Computed CDR mutations in a nanobody against a DUF3861 family protein

The target is a DUF3861 family protein from Alphaproteobacteria, and the binder is a nanobody. The chains are as follows.

Target sequence: MPYRYRIAVEEIGAEAVAKEPLVFEVTNHDDLLHILKLVQEKRVVPAEEAVELTVGLKLFAEVLLRHRAKPPFADFFPHVKEFMQQLKRYQP
Starting nanobody sequence: QVQLQESGGGLVQAGGSLRLSCAAAGRISSDYSFGWFRQAPGKEREFVGTMYWASGSAYYADSVKGRFIISRDNAKNTVYLQMNSLKPEDTAVYYCAADEAFFNFEEFFDYWGQGTQVTVSS

Predicted structure:
């Protein structure tokens, strides 16, 4: 697994409370920036939302694939595969 | 649509080297990935490595890292797997796979070659 990332989730807002951010490290089979570029070129969503879509998909998919043989992931895996195929083939 | 054909398999002694080729026919765009997978008798197909076509960046399964090298020749639409320091455990049918580089897991590659046998004797 050549790609490692540190993910930080920090609440922001007008009344920012001093909360510890959620920080964790993940590994991924893919270059996240490369995938983001591909998703943005599809124009399936606005460019800023492509960031949310890409990060969400890659984090979710890595966990799903590790557990794809067991419920509830096993029953859902074919639907994820179909969605990813539709996304790959999407033309604006 | 892409059609893939592997070649270069054969019998080799442990410690030896082989280079596999995967010739691609059809359109390859800059957003393609190529993958190498292998399947030993009675085992499930396992990941060997993948490479982004445009950049040539590759990554490998831990079991082959440092021994195997994926490369490409853009002019020939061909991907290579250089296998060095071969071990009997590397004996398998080796498959080339390709698709748009969204998710580089075997379940997401749609285009596959027929496979080429590599046998490593002790």
């Amino acid at each position: 697994m050549p790609y490692r990332y540190r993910i930080a989730v920090e609440e922001i807002g007008a009344e920012a409370v001093a909360k510890e951010p959620l920080v964790f490290e993940v590994t991924n089979h893919d270059d996240l920036l490369h995938i983001l570029k591909l998703v943005q070129e599809k124009r399936v969503v606005p460019a800023e939302e492509a960031v949310e879509l890409t990060v969400g998909l890659k984090l979710f998919a890595e966990v799903l694939l590790r557990h794809r043989a067991k419920p509830p992931f096993a029953d859902f895996f074919p639907h994820v595969k179909e969605f990813m195929q539709q996304l790959k083939r999407y033309q604006p | 649509q892409v059609q893939l054909q592997e070649s270069g398999g054969g019998l080799v002694q442990a410690g030896g080297s082989l280079r596999l080729s995967c010739a691609a026919a059809g359109r390859i765009s800059s957003d393609y990935s190529f993958g190498w997978f292998r399947q030993a008798p009675g085992k499930e197909r396992e990941f060997v490595g993948t490479m982004y076509w445009a950049s040539g960046s590759a990554y490998y399964a831990d079991s082959v890292k440092g021994r195997f090298i994926i490369s490409r020749d853009n002019a020939k639409n061909t991907v290579y797997l250089q296998m060095n320091s071969l071990k009997p455990e590397d004996t398998a049918v080796y498959y080339c796979a390709a698709d748009e580089a969204f998710f580089n897991f075997e379940e997401f590659f749609d285009y596959w070659g027929q496979g080429t046998q590599v046998t490593v004797s002790s």

Structures and outcomes alike in this document are computed: predicted interface scores, not measured affinities, decide which designs are called favorable. Residues are numbered sequentially along each chain, not by an antibody scheme.

The first design carries Glu100Ile/Phe102Ile/Phe103Ala/Phe105His, all in CDR3 of the nanobody. Together these mutations are computed to be favorable, and the design becomes the new parent. The starting nanobody has no reliable predicted placement, so there are no old contacts to compare. In the new model, Ile100 packs against target Lys88, and Ile102 lies against Met84, Leu87 and Lys88 while its backbone hydrogen-bonds to Lys58. His105 packs on target His29 and Leu65, whereas Ala103 makes only marginal contact. Replacing a charged residue and bulky aromatics with smaller side chains may help the loop settle, but the four mutations are not separated.

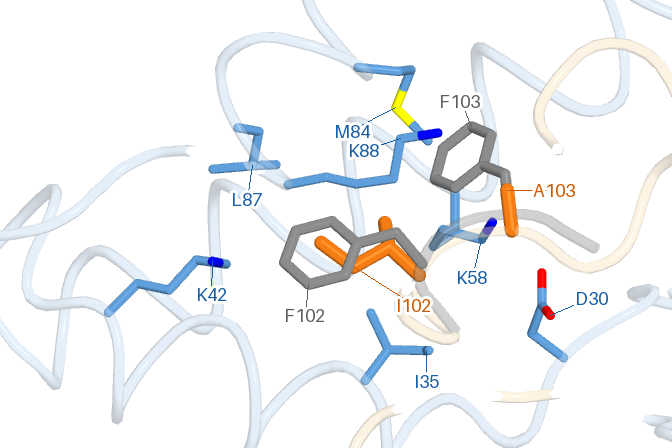
Close-up of Phe102Ile/Phe103Ala, with the old side chains gray, the new ones orange and target residues, including Lys58, Met84, Leu87 and Lys88, blue. Only one of the repeated predictions is pictured each time, with dashes for its possible hydrogen bonds; the text follows the consensus of the predictions, so the two can differ.

The next design tests Asn104Thr, also in CDR3. Predicted binding is reduced, and the parent stays in place. In the parent, Asn104 hydrogen-bonds to target Asp30 through both its backbone and its side chain. Thr104 keeps a side-chain hydrogen bond and packs on Asp30, but the backbone bond is gone, and neighboring His105 no longer packs on target His29. The lost polar contact is a plausible reason for the decline.

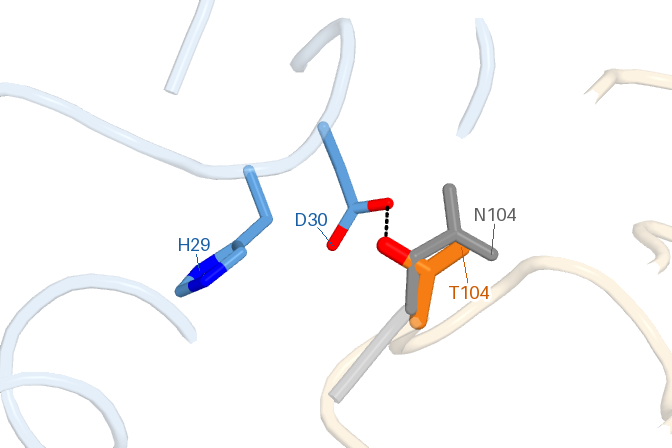
Close-up of Asn104Thr, with target residues His29 and Asp30.

In CDR2, the mutation Tyr59Arg leaves predicted binding essentially unchanged, so the parent is kept. Tyr59 packs on target Met1 and Pro2, and its side chain hydrogen-bonds to the backbone of Met1. Arg59 gives up these contacts and packs on Tyr3 instead; elsewhere, Phe108 loses its contact with Val80. One modest set of contacts at the edge of the target's first residues seems to substitute for another.

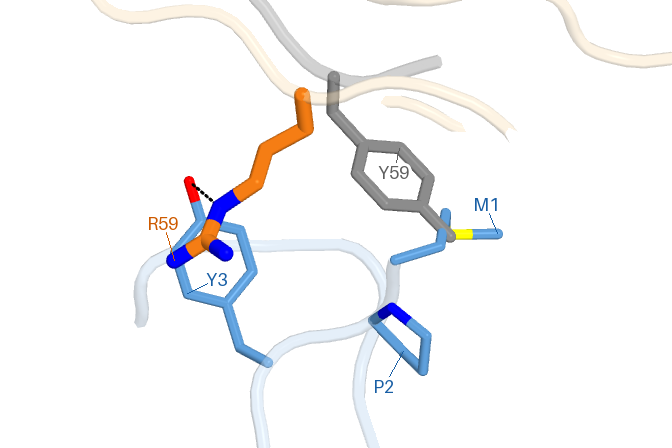
Close-up of Tyr59Arg, with target residues Met1, Pro2 and Tyr3.

Phe108Val, in CDR3, is computed to be strongly unfavorable, and the parent is retained. Phe108 packs against target Leu65, Phe77, Val80, Lys81 and Met84, and its backbone hydrogen-bonds to Lys88. With Val108 the model finds no dependable placement, so no new contacts can be read. Valine is still hydrophobic but is smaller and lacks an aromatic ring, so it probably fills this largely greasy site too poorly.

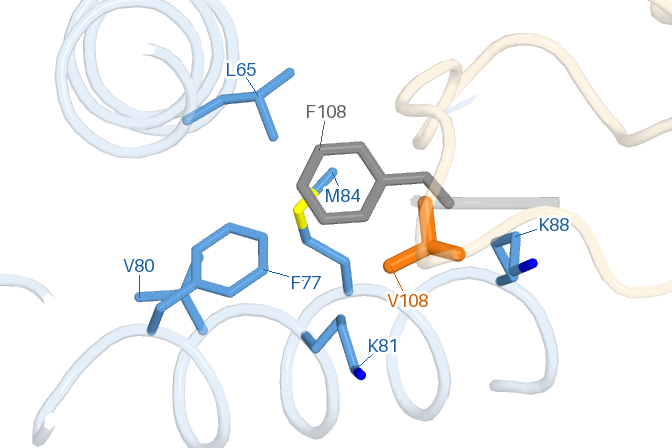
Close-up of Phe108Val, with target residues including Leu65, Phe77, Met84 and Lys88.

A combined design brings Asp31Glu in CDR1 together with Ala103Leu/Phe108Ser/Asp110Pro in CDR3. Predicted binding is greatly reduced, and the parent does not change. There, Asp31 packs on target Leu38 with the like-charged Glu41 nearby, Ala103 contributes little, Phe108 fills its hydrophobic site, and Asp110 forms salt bridges with Lys88 and Arg89. None of this can be traced in the new model, whose placement is unreliable. Serine is small and polar, a poor match for the surroundings of Phe108, but the design does not show how much each mutation costs.

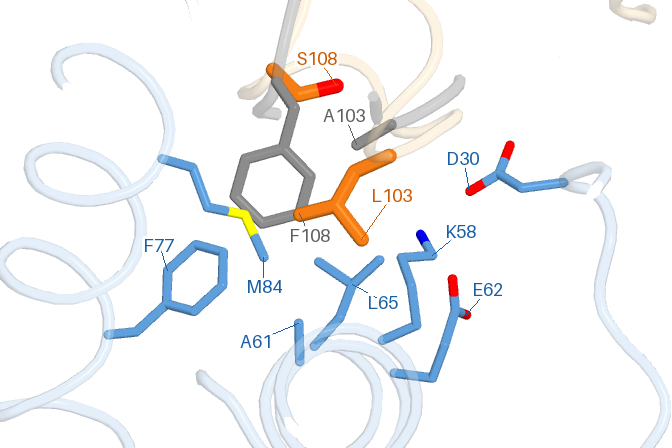
Close-up of Phe108Ser/Ala103Leu, with target residues including Lys58, Leu65, Phe77 and Met84.

Glu107Arg, again in CDR3, is computed to be unfavorable, though less severely, and the parent stands. Glu107 forms salt bridges with target Arg68 and Lys81 and packs on Leu65, Arg68 and Phe77. The variant has no trustworthy pose. The likely difficulty is charge: arginine would bring a positive group to a site where the target already presents two.

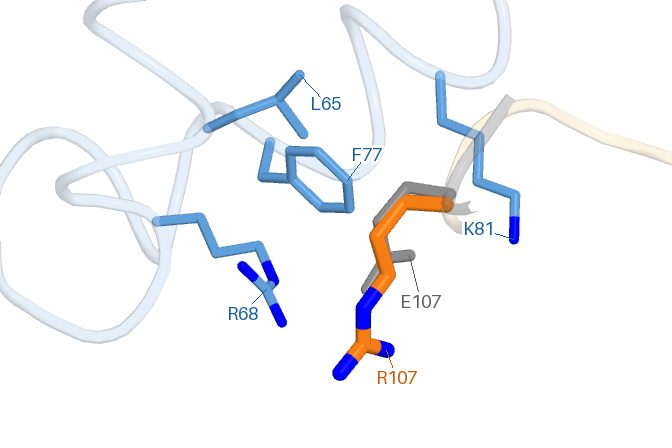
Close-up of Glu107Arg, with target residues Leu65, Arg68, Phe77 and Lys81.

The following design joins Asp31Phe, Tyr52Asn, Ile102Leu and Asn104His, spanning all three CDRs. Predicted binding falls sharply, leaving the parent as it was. Besides the contacts of Asp31, Ile102 and Asn104 already described, the parent has Tyr52 of CDR2 packing on target His34 and hydrogen-bonding through its side chain to the backbone of the target's own Asp31. No such contacts can be assigned in the variant. Asparagine lacks tyrosine's aromatic surface, which may contribute, but the effects of the mutations cannot be told apart.

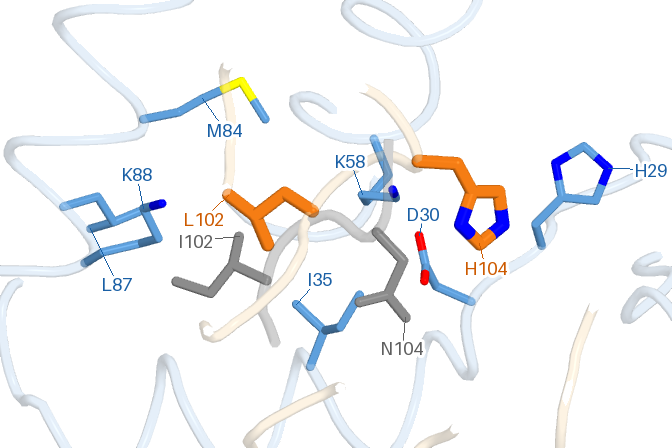
Close-up of Ile102Leu/Asn104His, with target residues including His29, Asp30, Lys58 and Leu87.

Next come Tyr52Trp in CDR2 and Asp99Gly/Asp110Tyr/Tyr111Phe in CDR3. This design too is computed to be highly unfavorable, and the parent is kept. In the parent, Asp99 and Asp110 both form salt bridges with target Lys88 and Arg89, Asp99 also packs on Lys88, and Tyr111 packs on and hydrogen-bonds to Arg89. The variant settles into no credible pose. It removes two negative charges facing a positive patch, a reasonable suspect, although the change at Tyr52 could matter as well.

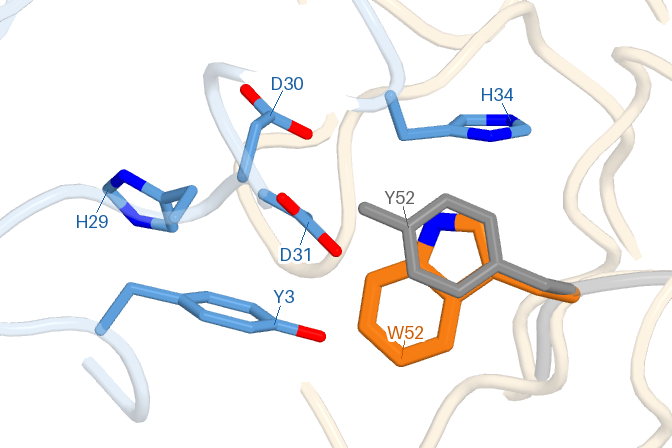
Close-up of Tyr52Trp, laid onto the earlier design's pose, with target residues including Tyr3, Asp30, Asp31 and His34.

Tyr59Val in CDR2 is then combined with Asp99Gly/Phe108Trp/Asp110Gln in CDR3. Predicted binding is much reduced, and the parent is unchanged. Again the placement cannot be relied on, so the parent's contacts with Met1 and Pro2, the hydrophobic site and the Lys88/Arg89 patch have no readable replacement. Both acids facing that patch are lost here as well, which probably hurts. Whether tryptophan could replace Phe108 by itself remains open.

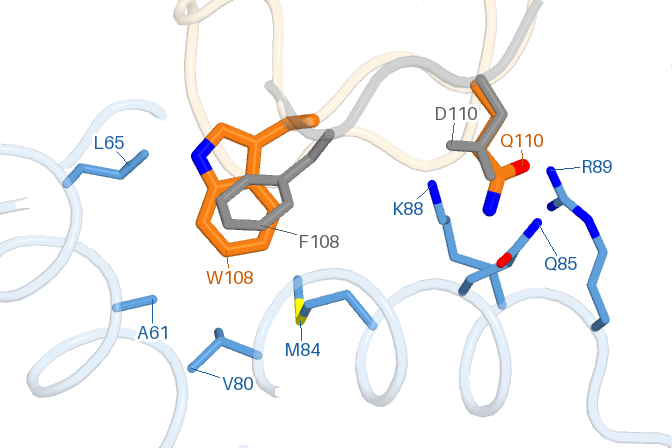
Close-up of Phe108Trp/Asp110Gln, laid onto the earlier design's pose, with target residues including Leu65, Met84, Lys88 and Arg89.

Ile102Asn is a single mutation in CDR3. It is computed to be very unfavorable, and the parent remains. Ile102 packs on target Met84, Leu87 and Lys88 and hydrogen-bonds to Lys58 through its backbone; the variant gives no usable pose. Asparagine is polar, so it probably suits the hydrophobic part of this site badly.

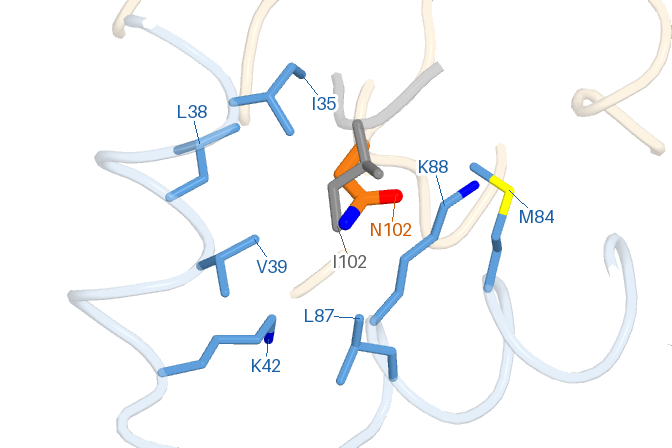
Close-up of Ile102Asn, with target residues including Leu38, Met84, Leu87 and Lys88.

Asp31Gln in CDR1 is now grouped with Ile102Leu/Asp110Asn/Tyr111Arg in CDR3. Predicted binding is about unchanged, and the parent is not replaced. Gln31 still packs on target Leu38 and hydrogen-bonds to Glu41, where Asp31 had placed a like charge. Leu102 keeps the backbone bond to Lys58 and packs on Leu38, Leu87 and Lys88. Asn110 trades its salt bridges for a hydrogen bond to Gln85, while Arg111 finds no stable partner. Tyr52 gains a hydrogen bond to Asp30, but Asp99 loses its salt bridge with Arg89 and Phe108 its contact with Val80. These gains and losses may roughly cancel.

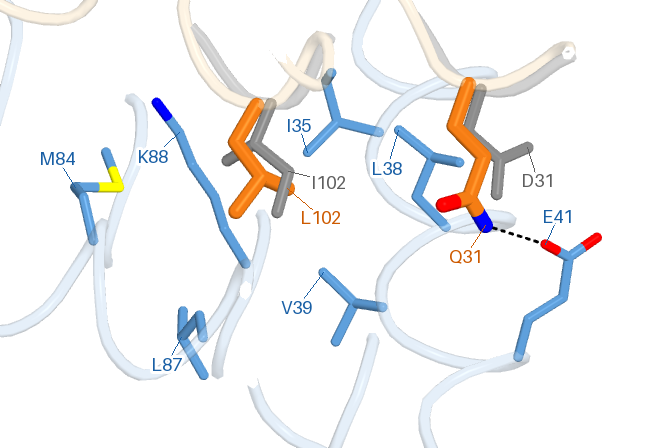
Close-up of Ile102Leu/Asp31Gln, with target residues including Leu38, Glu41, Leu87 and Lys88.

Ala103Phe returns CDR3 position 103 to its residue in the starting sequence. Predicted binding is improved, and this design becomes the parent. Ala103 had only slight contact with target Asp30, Lys58 and Met84, whereas Phe103 packs on His29, Ala61, Glu62, Leu65 and Met84. Phe108 gives up its contact with Leu65 in exchange. The larger aromatic surface is the likely source of the gain.

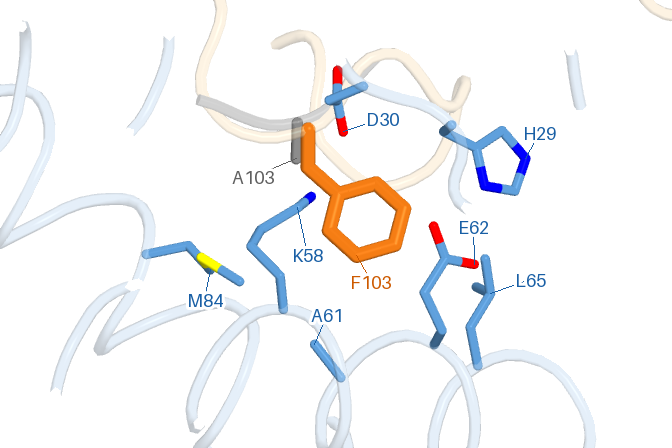
Close-up of Ala103Phe, with target residues including His29, Ala61, Leu65 and Met84.

On this new parent, Phe108Asp is computed to be strongly unfavorable, and the parent holds. Phe108 here packs on target Phe77, Lys81 and Met84, with its backbone still bonded to Lys88. The aspartate variant has no convincing placement. Despite the nearby lysines, a small charged side chain probably cannot make up for the lost hydrophobic contact.

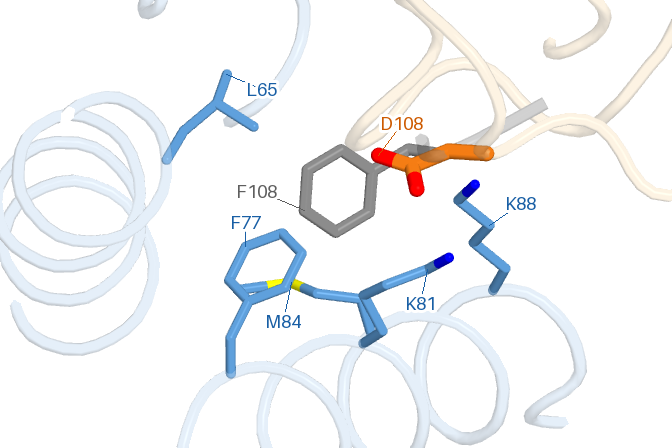
Close-up of Phe108Asp, with target residues including Phe77, Lys81, Met84 and Lys88.

Tyr59Lys, in CDR2, leaves predicted binding unchanged, and the parent is kept. Lys59 packs on target Pro2 and Tyr3, replacing the packing on Met1 and Pro2 and the hydrogen bond to the Met1 backbone. Tyr52 also gains a hydrogen bond to Asp30. As with arginine, a long side chain here appears to find enough alternative contact.

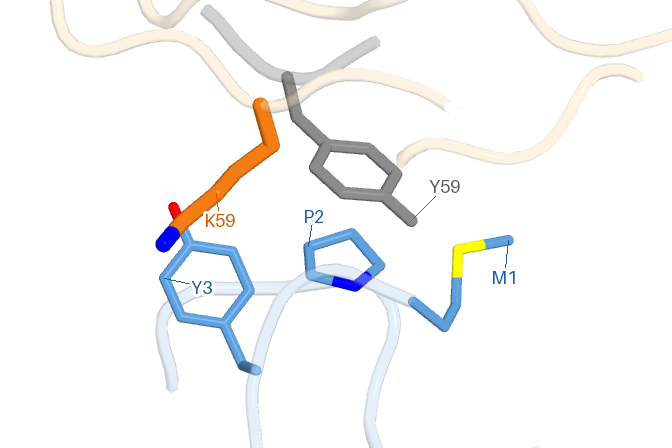
Close-up of Tyr59Lys, with target residues Met1, Pro2 and Tyr3.

Asn104Thr is now tried again, this time beside Phe103 rather than Ala103. Predicted binding is improved, and the design becomes the parent. Thr104 keeps both the backbone and the side-chain hydrogen bonds to target Asp30, losing only some packing on it. Tyr52 newly packs on Tyr3 and hydrogen-bonds to Asp30. The retained backbone bond may explain why the mutation fares better in this setting than in the earlier one.

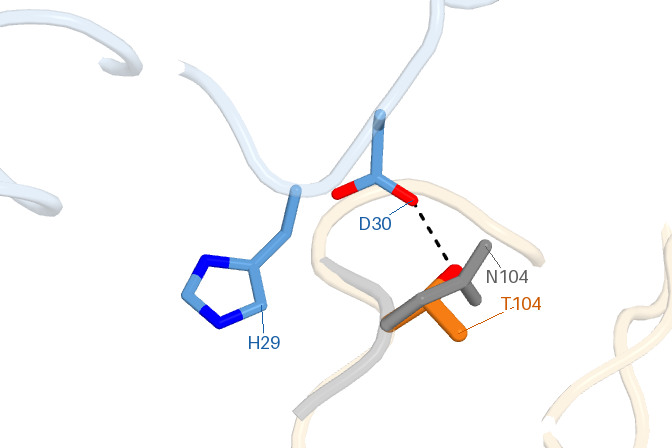
Close-up of Asn104Thr beside Phe103, with target residues His29 and Asp30.

Asp99Gln/Ile100Tyr/Phe103Asn/Asp110Tyr changes four CDR3 positions at once. Predicted binding is greatly reduced, so the parent stays. The parent's acidic contacts with target Lys88 and Arg89, the packing of Ile100 on Lys88 and the broad packing of Phe103 all lack a readable counterpart, because the new pose is uncertain. Losing both negative charges and an aromatic side chain is an unpromising combination, though the individual contributions are unknown.

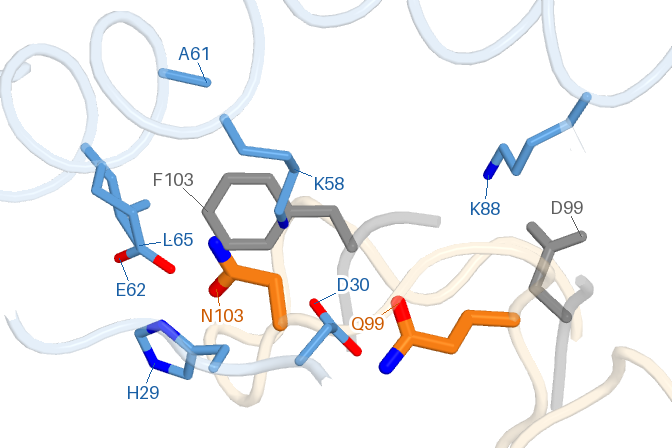
Close-up of Phe103Asn/Asp99Gln, laid onto the earlier design's pose, with target residues including His29, Ala61, Leu65 and Lys88.

Asp110Lys isolates one of those acidic positions. It is computed to be highly unfavorable, and the parent is retained. In place of salt bridges with target Lys88 and Arg89, Lys110 sets a like charge close to Arg89. Ile102 gains packing on Leu38 and Lys42, and Phe103 gains a backbone hydrogen bond to Lys88, yet Tyr52 loses its contacts with Tyr3, Asp30 and the target's Asp31. Charge repulsion is the simplest explanation.

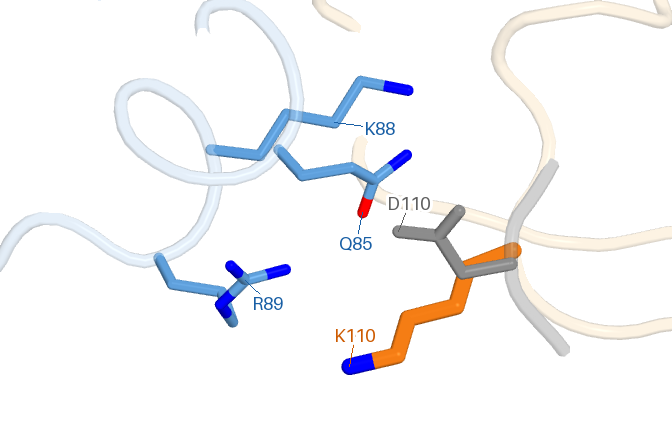
Close-up of Asp110Lys, with target residues Gln85, Lys88 and Arg89.

Tyr52Trp/Tyr59Arg in CDR2 is joined with Asp99Ser/Tyr111Trp in CDR3. Predicted binding drops heavily, and the parent is not displaced. No dependable pose shows what replaces the contacts of Tyr52, Asp99 and Tyr111. Tyr59Arg was neutral alone on an earlier parent, so the trouble more likely lies with the other mutations, perhaps including the lost charge at Asp99.

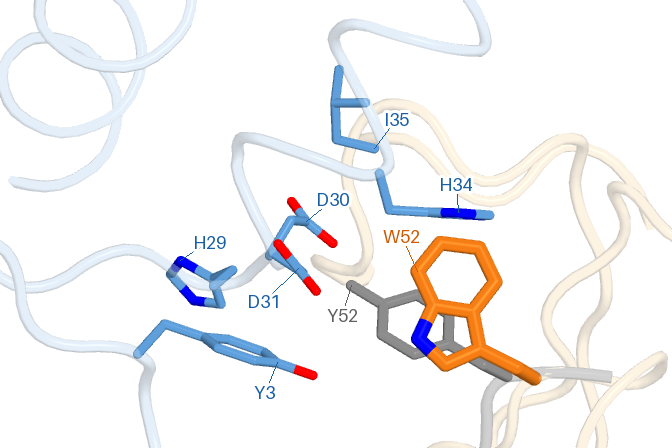
Close-up of Tyr52Trp, with target residues including Tyr3, Asp30, Asp31 and His34.

The best design is therefore the parent with Phe103 and Thr104. It differs from the starting nanobody by Glu100Ile/Phe102Ile/Asn104Thr/Phe105His, and its predicted binding is far better than the start's, with moderate confidence in the modeled interface.

Final nanobody sequence: QVQLQESGGGLVQAGGSLRLSCAAAGRISSDYSFGWFRQAPGKEREFVGTMYWASGSAYYADSVKGRFIISRDNAKNTVYLQMNSLKPEDTAVYYCAADIAIFTHEEFFDYWGQGTQVTVSS

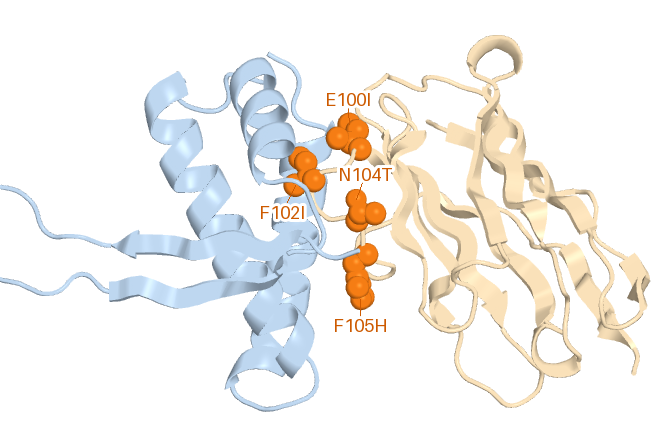
The whole final complex, with the target pale blue, the binder pale orange and the side chains that differ from the start shown as orange spheres.

For this target, the predictions favor a CDR3 that combines hydrophobic packing with well-placed negative charge. Position 108 calls for phenylalanine against Phe77, Lys81 and Met84; valine and aspartate each fail there alone. Position 102 wants an aliphatic side chain near Leu87 and Lys88: isoleucine serves, leucine is tolerated in one combination, and asparagine is best avoided. Phenylalanine at 103 is preferred to alanine, and threonine at 104 helps beside it but not beside alanine.

Glu107 suits Arg68 and Lys81, and Asp110 suits Lys88 and Arg89; reversing either charge is unfavorable. Asparagine at 110 is tolerated in one group, so a negative charge there may not be essential. Asp99 faces the same basic patch and is worth keeping, although its replacements were never tested alone. The same caution applies to Tyr52, and to the benefits of Ile100 and His105, which arrived together with other mutations. Position 59 is more forgiving, accepting tyrosine, arginine or lysine, while glutamine at 31 and arginine at 111 are tolerated only as part of one neutral combination.